# Mutations in a nanobody designed against a winged helix-turn-helix regulator

A mostly helical site that mixes nonpolar side chains with charged and polar ones poses a chemical problem: a binder must cover the greasy surface without depriving nearby polar groups of partners. Here the site belonged to a winged helix-turn-helix transcriptional regulator from Actinomycetes. All structures and binding changes below were predicted by computation, and none was observed experimentally.

Target sequence: MHSDQQICRTSQDAIEFIGRRWVGVVLIAGYLGASRFSEYRRFSAGISDRVLAQRLRELEQHGLIERTVVPTMPVQISYAPTPRGRSLVQALQPLVDWWHELPTPLTDAPTTPRESADTAGTGPRRS

Starting nanobody: QVQLVESGGRLVQTGGSLRLSCAASGDTSSILQMGWFRQAPGKEREFVAAINFIMYYPYYADSVAGRFTISRDNAKNTVALQMNSLKPEDTAIYYCAAGLGEESIYEFAYWGQGTQVTVSS

Co-folded model of the target and the binder:
């Protein structure tokens, strides 16, 4: 079997999935306790409602987020990670920890993890 | 148990910048998130920004996104709020808050006394 090319493409598929815009952010928001649409939007400043709804639907289709109708007055829609979705976010924890502990680079060039489309000049920051 | 002390509030001009700081002391090992709320005269207290200590994930109210940046210094149990492009509407008392639980990202159990920010036209 041609394992090394297939392994690279399999790893590339995983990286490309989690690296799609807003996918990781929405999963992390759910992992941290967001449930209503507005709570997810708060985590995802700059996302349009249309794009957020699309990401939630895609994640539901992948079995990573579960959409639930809560029978209250008025009726509420809840989005929560599935056990598989929580497991995926937990698998990211070592990468998040590794990045957080990275030494501050000696550079004049900005680097930023995420920036809103209408952001007014807060460049990248070192932690 | 947990004490929060804000600093850095002052008078600034429209378009200016200001950095607030909040230091946590006491039993800080149980803190899972810290953030900032504000209250303008005659208005209810509103969320500004918070950072989660589990995923190191900052998040913001829509009204300040792109202008404000929250950050954490793990070595000092300190969070900071960098406020750029300030507007008169940002005038408020800014409160530091800390949360202990993982079940709701909006539960903040400890509060500072507040620091006044005034943005003049």

Residues were numbered sequentially along each chain, not by an antibody scheme. All mutations were in the nanobody, and each variant was compared with its parent, the best design up to that point. The starting nanobody had no reliably modelled binding pose.

(1) Y59D, in CDR2, was predicted to impair binding. Neither parent nor variant docked convincingly, so no contacts could explain the result.

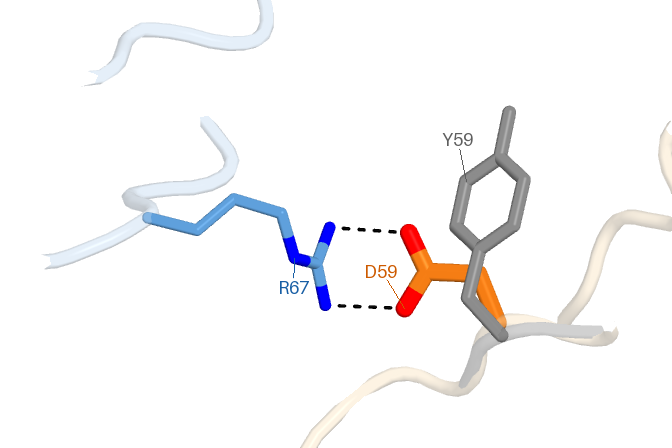
Y59D near target Arg67, with the parent laid onto the variant's pose (old side chain gray, new orange, target residues blue). Throughout, dashed lines are the polar contacts of just the one model drawn; some don't hold up in repeat predictions, and the text doesn't count them.

(2) Y106F, in CDR3, raised predicted affinity and became the parent. A defined pose emerged, with Phe106 against target Ala34, Glu39, Arg42 and Phe43. Removing the hydroxyl probably made the ring easier to bury there.

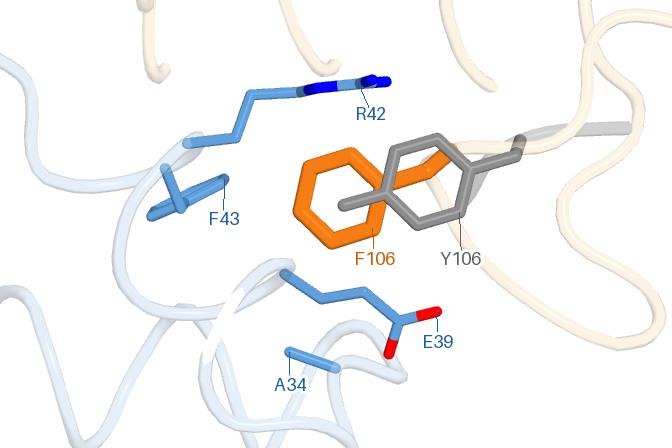
Y106F with target Ala34, Glu39, Arg42 and Phe43.

(3) I54R/I105A came out ahead in the prediction and was carried forward. In CDR2, Arg54 kept the main-chain hydrogen bond that isoleucine had made to target Gln93. In CDR3, Ala105 gave up contact with target Phe43 but stayed against target Leu32, forming a backbone-to-backbone hydrogen bond with it. The pose shifted, bringing binder Tyr59 onto target Arg42 and binder Phe106 onto target Gly33. The smaller side chain may have let CDR3 approach more closely, although neither mutation was tested alone.

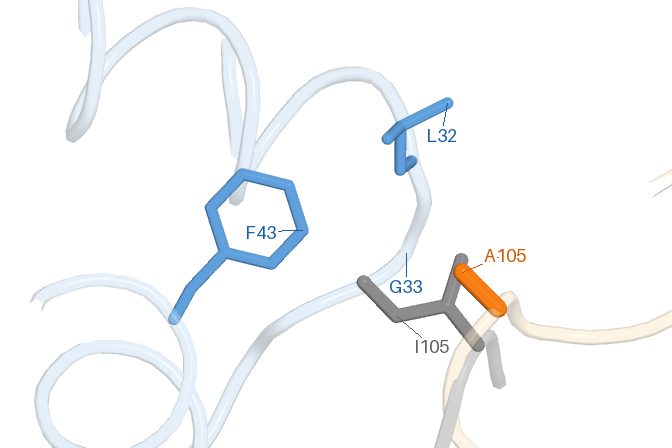
I105A with target Leu32, Gly33 and Phe43.

(4) With R54G/Y57G, computed binding went down sharply and the pose was no longer dependable. In the parent, Tyr57 had lain against target Val25 and Phe43 and hydrogen-bonded to the Phe43 backbone. Glycine offered no such surface, and two glycines may also have loosened CDR2.

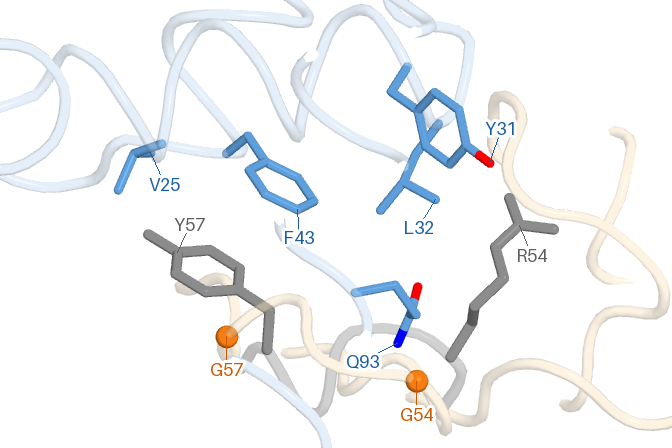
R54G/Y57G laid onto the parent's pose, with target Val25, Tyr31, Leu32, Phe43 and Gln93.

(5) Y57L/E107D was predicted to be highly advantageous and became the parent. Leu57 still covered target Val25 and Phe43, without tyrosine's hydrogen bond, and binder Tyr60 gained a backbone-to-backbone hydrogen bond with target Arg42. Position 107 made no persistent contact before or after. An aliphatic side chain plausibly fitted this nonpolar patch better, but an indirect effect of Asp107 could not be excluded.

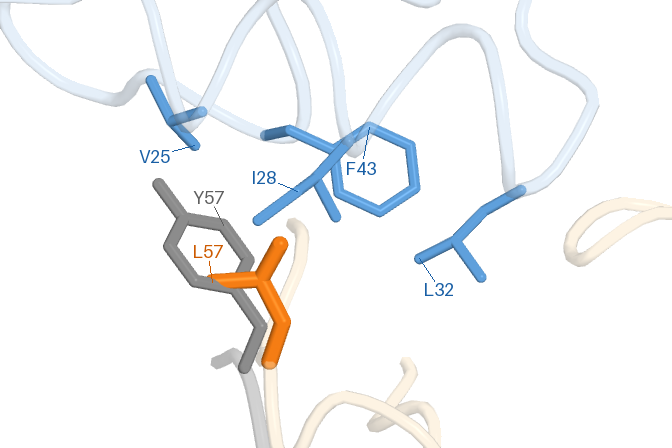
Y57L with target Val25, Ile28, Leu32 and Phe43.

(6) L32D/Q33S/F53L was predicted to be tolerated, with essentially no change, and the parent was kept. None of these CDR1 and CDR2 positions touched the target consistently in either design. A new salt bridge between binder Glu103 and target Arg86 brought no net benefit.

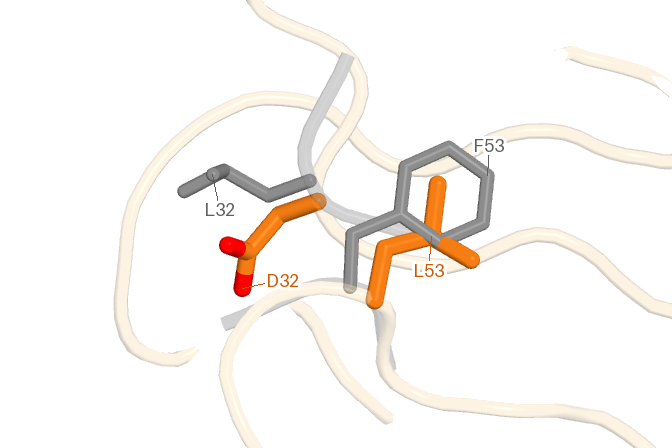
L32D and F53L, with no target residue close enough to draw.

(7) For R54Y/Y59D/S104G, predicted affinity was much lower, and no reliable pose remained. Parent Arg54 had bonded to target Gln93 through its backbone, Tyr59 had rested on target Arg42 and Phe43, and Ser104 had only grazed target Leu32 and Gly33. Losing the Tyr59 ring was a plausible cause, since Y59D alone had also been unfavorable in the starting design.

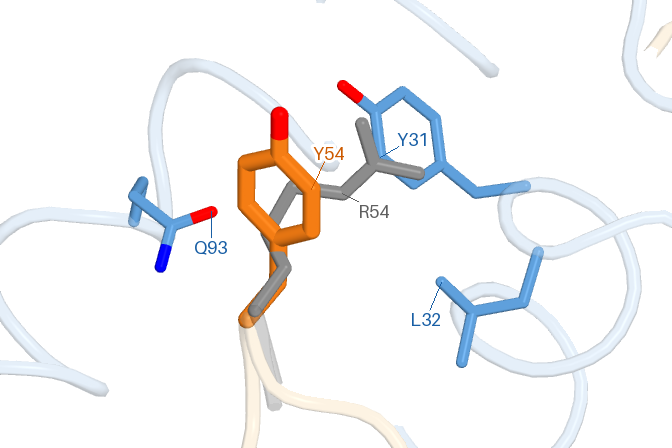
R54Y laid onto the parent's pose, with target Tyr31, Leu32 and Gln93.

(8) R54N/M55V fell far behind in the prediction. The variant had no well-defined pose, whereas parent Met55 had reached target Ile28 and Leu32. Short, β-branched valine may not have spanned that distance, though the loss of Arg54 could also have contributed.

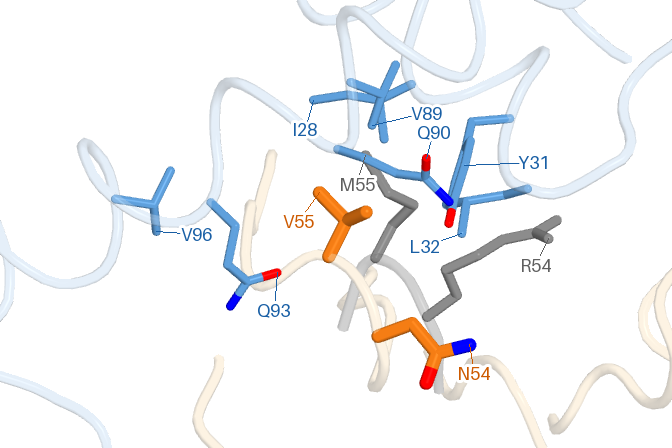
R54N/M55V with target Ile28, Tyr31, Leu32, Val89, Gln93 and Val96.

(9) Computed binding went down with L57H/Y59N. In a shifted pose, both residues kept their target neighbors, while His57 hydrogen-bonded to the backbone of target Phe43 and Asn59 to target Arg42. Binder Ala105 also reached target Phe43. The added contacts thus did not explain the decline, which may have reflected the cost of stripping water from polar groups.

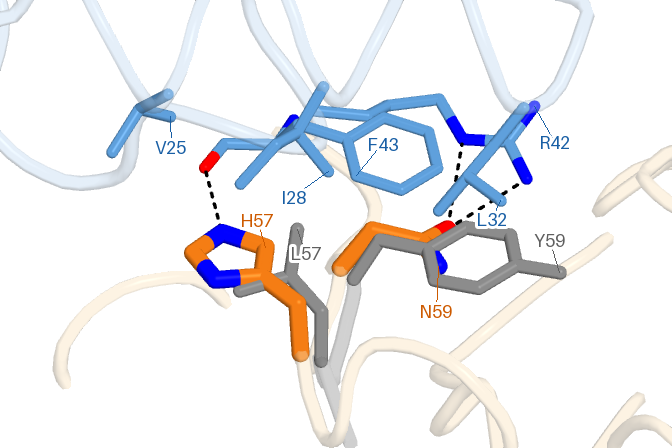
L57H/Y59N with target Val25, Ile28, Leu32, Arg42 and Phe43.

(10) M55F/L57I/P58G was predicted to improve binding and was adopted as the parent. Where methionine had touched target Ile28 and Leu32, Phe55 also reached Tyr31, Val89, Gln93 and Val96. Ile57 kept target Phe43 but lost Val25, and position 58 remained peripheral. Fuller coverage of a largely hydrophobic surface by the ring was the likeliest explanation, although no variant isolated it.

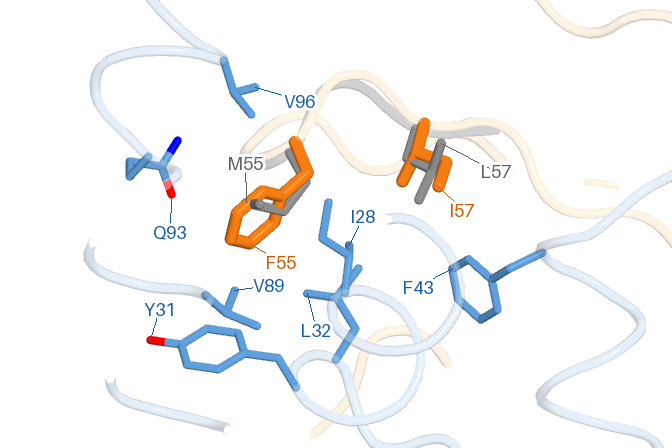
M55F and L57I with target Ile28, Tyr31, Leu32, Phe43, Val89, Gln93 and Val96.

(11) F55I/Y56D was predicted to be severely damaging, and the variant failed to dock convincingly. It removed both the broadly packed Phe55 ring and Tyr56, which had lain on target Val96 and His100 and hydrogen-bonded to Asp97. An aspartate near that target carboxylate may have added repulsion.

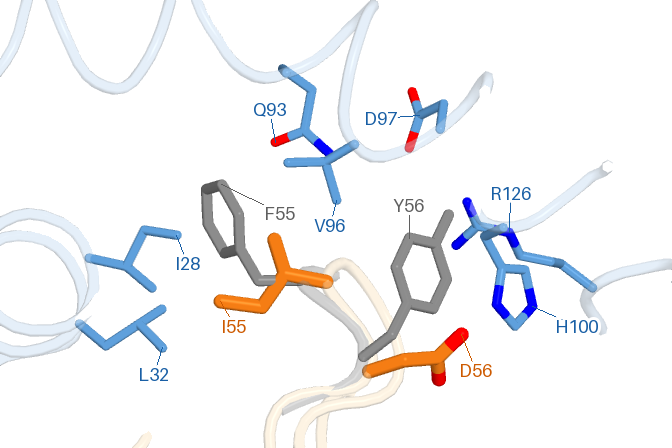
F55I/Y56D laid onto the parent's pose, with target Ile28, Leu32, Gln93, Val96, Asp97 and His100.

(12) Predicted affinity was also far lower for F55Y/Y56T. The pose shifted, and Tyr55 kept most of phenylalanine's contacts, losing target Val96 but hydrogen-bonding to Gln93. Thr56 merely brushed target His100 and Arg114. Loss of the ring at 56 probably mattered, though the new hydroxyl at 55 may have shared the blame.

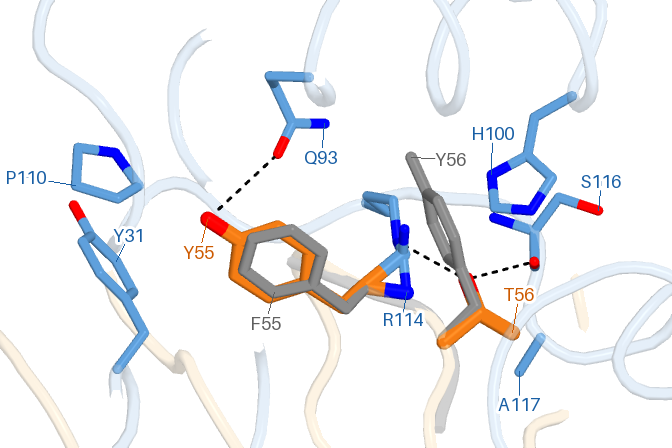
F55Y/Y56T with target Tyr31, Gln93, His100 and Arg114, the parent laid onto the variant's pose.

(13) I57V/Y59E came out behind in the prediction. Val57 kept target Phe43 and added Ile28, while Glu59 kept tyrosine's neighbors and formed a salt bridge with target Arg42. However, the pose shifted: binder Tyr56 lost its bond to target Asp97, and binder Ala105 lost both its packing and its hydrogen bond with target Leu32. The salt bridge and new packing elsewhere apparently did not compensate.

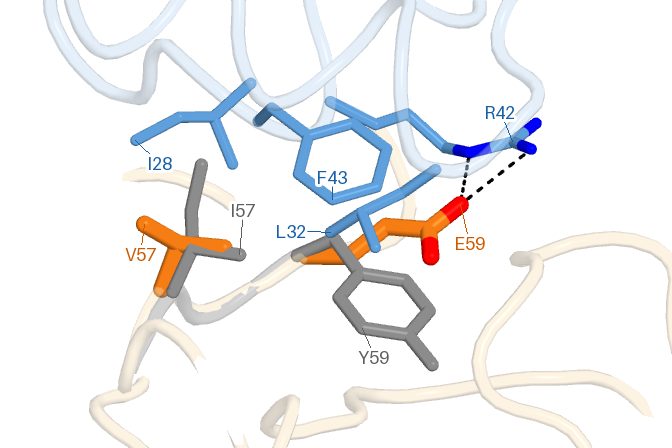
I57V/Y59E with target Ile28, Leu32, Arg42 and Phe43, the parent laid onto the variant's pose.

(14) N52M/Y56E was predicted to impair binding greatly and left no credible pose. Parent Asn52 had sat against target Leu32, where methionine may have been too bulky. Glu56 again replaced a ring with an acid near target Asp97, so either mutation could have been responsible.

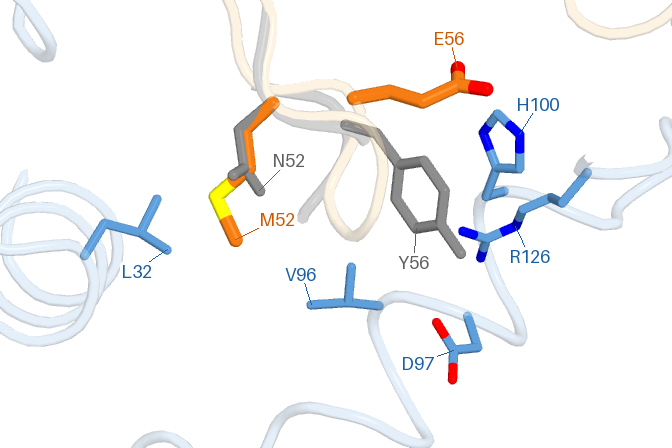
N52M/Y56E laid onto the parent's pose, with target Leu32, Val96, Asp97 and His100.

(15) Y56H left computed binding about level, and the parent was retained. In a shifted pose, His56 stayed against target His100 but lost Val96 and the bond to Asp97, while binder Arg54 gained packing on target Gln93. This suggested that a ring at 56 mattered more than tyrosine's hydrogen bond.

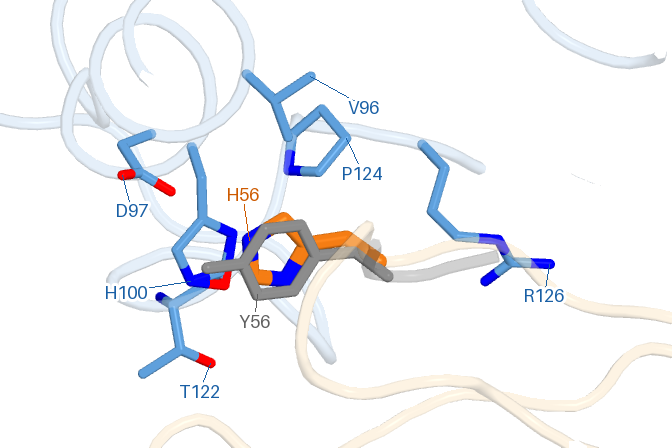
Y56H with target Val96, Asp97 and His100.

The best design overall was variant 10, carrying I54R/M55F/Y57I/P58G/I105A/Y106F/E107D relative to the start. Its predicted affinity was far higher than the starting nanobody's, and its interface was modelled with confidence.

Final sequence: QVQLVESGGRLVQTGGSLRLSCAASGDTSSILQMGWFRQAPGKEREFVAAINFRFYIGYYADSVAGRFTISRDNAKNTVALQMNSLKPEDTAIYYCAAGLGEESAFDFAYWGQGTQVTVSS

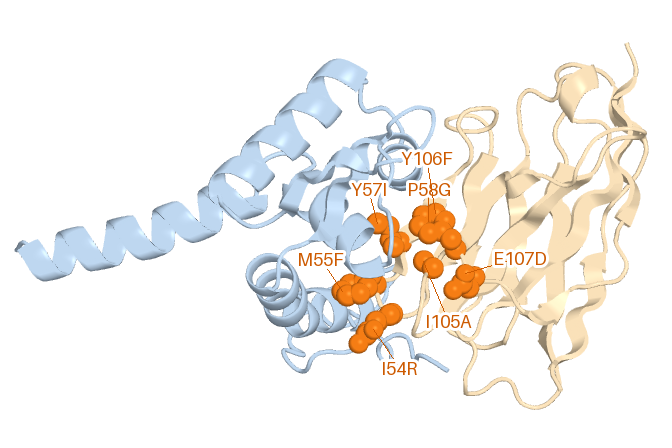
The final complex, with the target pale blue, the nanobody pale orange and side chains differing from the start as orange spheres.

The predictions favored an interface carried by CDR2 and CDR3. They preferred phenylalanine at binder position 55 across target Ile28, Tyr31, Leu32, Val89 and Val96, tyrosine or histidine at 56 against target His100, and leucine or isoleucine at 57 against target Phe43. Tyr59 and Phe106 both covered target Arg42 and Phe43, while small Ala105 made a backbone bond to target Leu32. The framework assisted, with Phe47 and Tyr60 engaging target Arg42 and Asp62 forming a salt bridge with target Arg41.

The predictions disfavored variants with acids or threonine at 56, β-branched residues at 55, glycine, histidine or valine at 57, aspartate, asparagine or glutamate at 59, or any tested replacement of Arg54. Most of these mutations came in combinations, so their individual costs remained uncertain. Overall, well-fitted aromatic and aliphatic packing fared better in the model than added side-chain hydrogen bonds or salt bridges.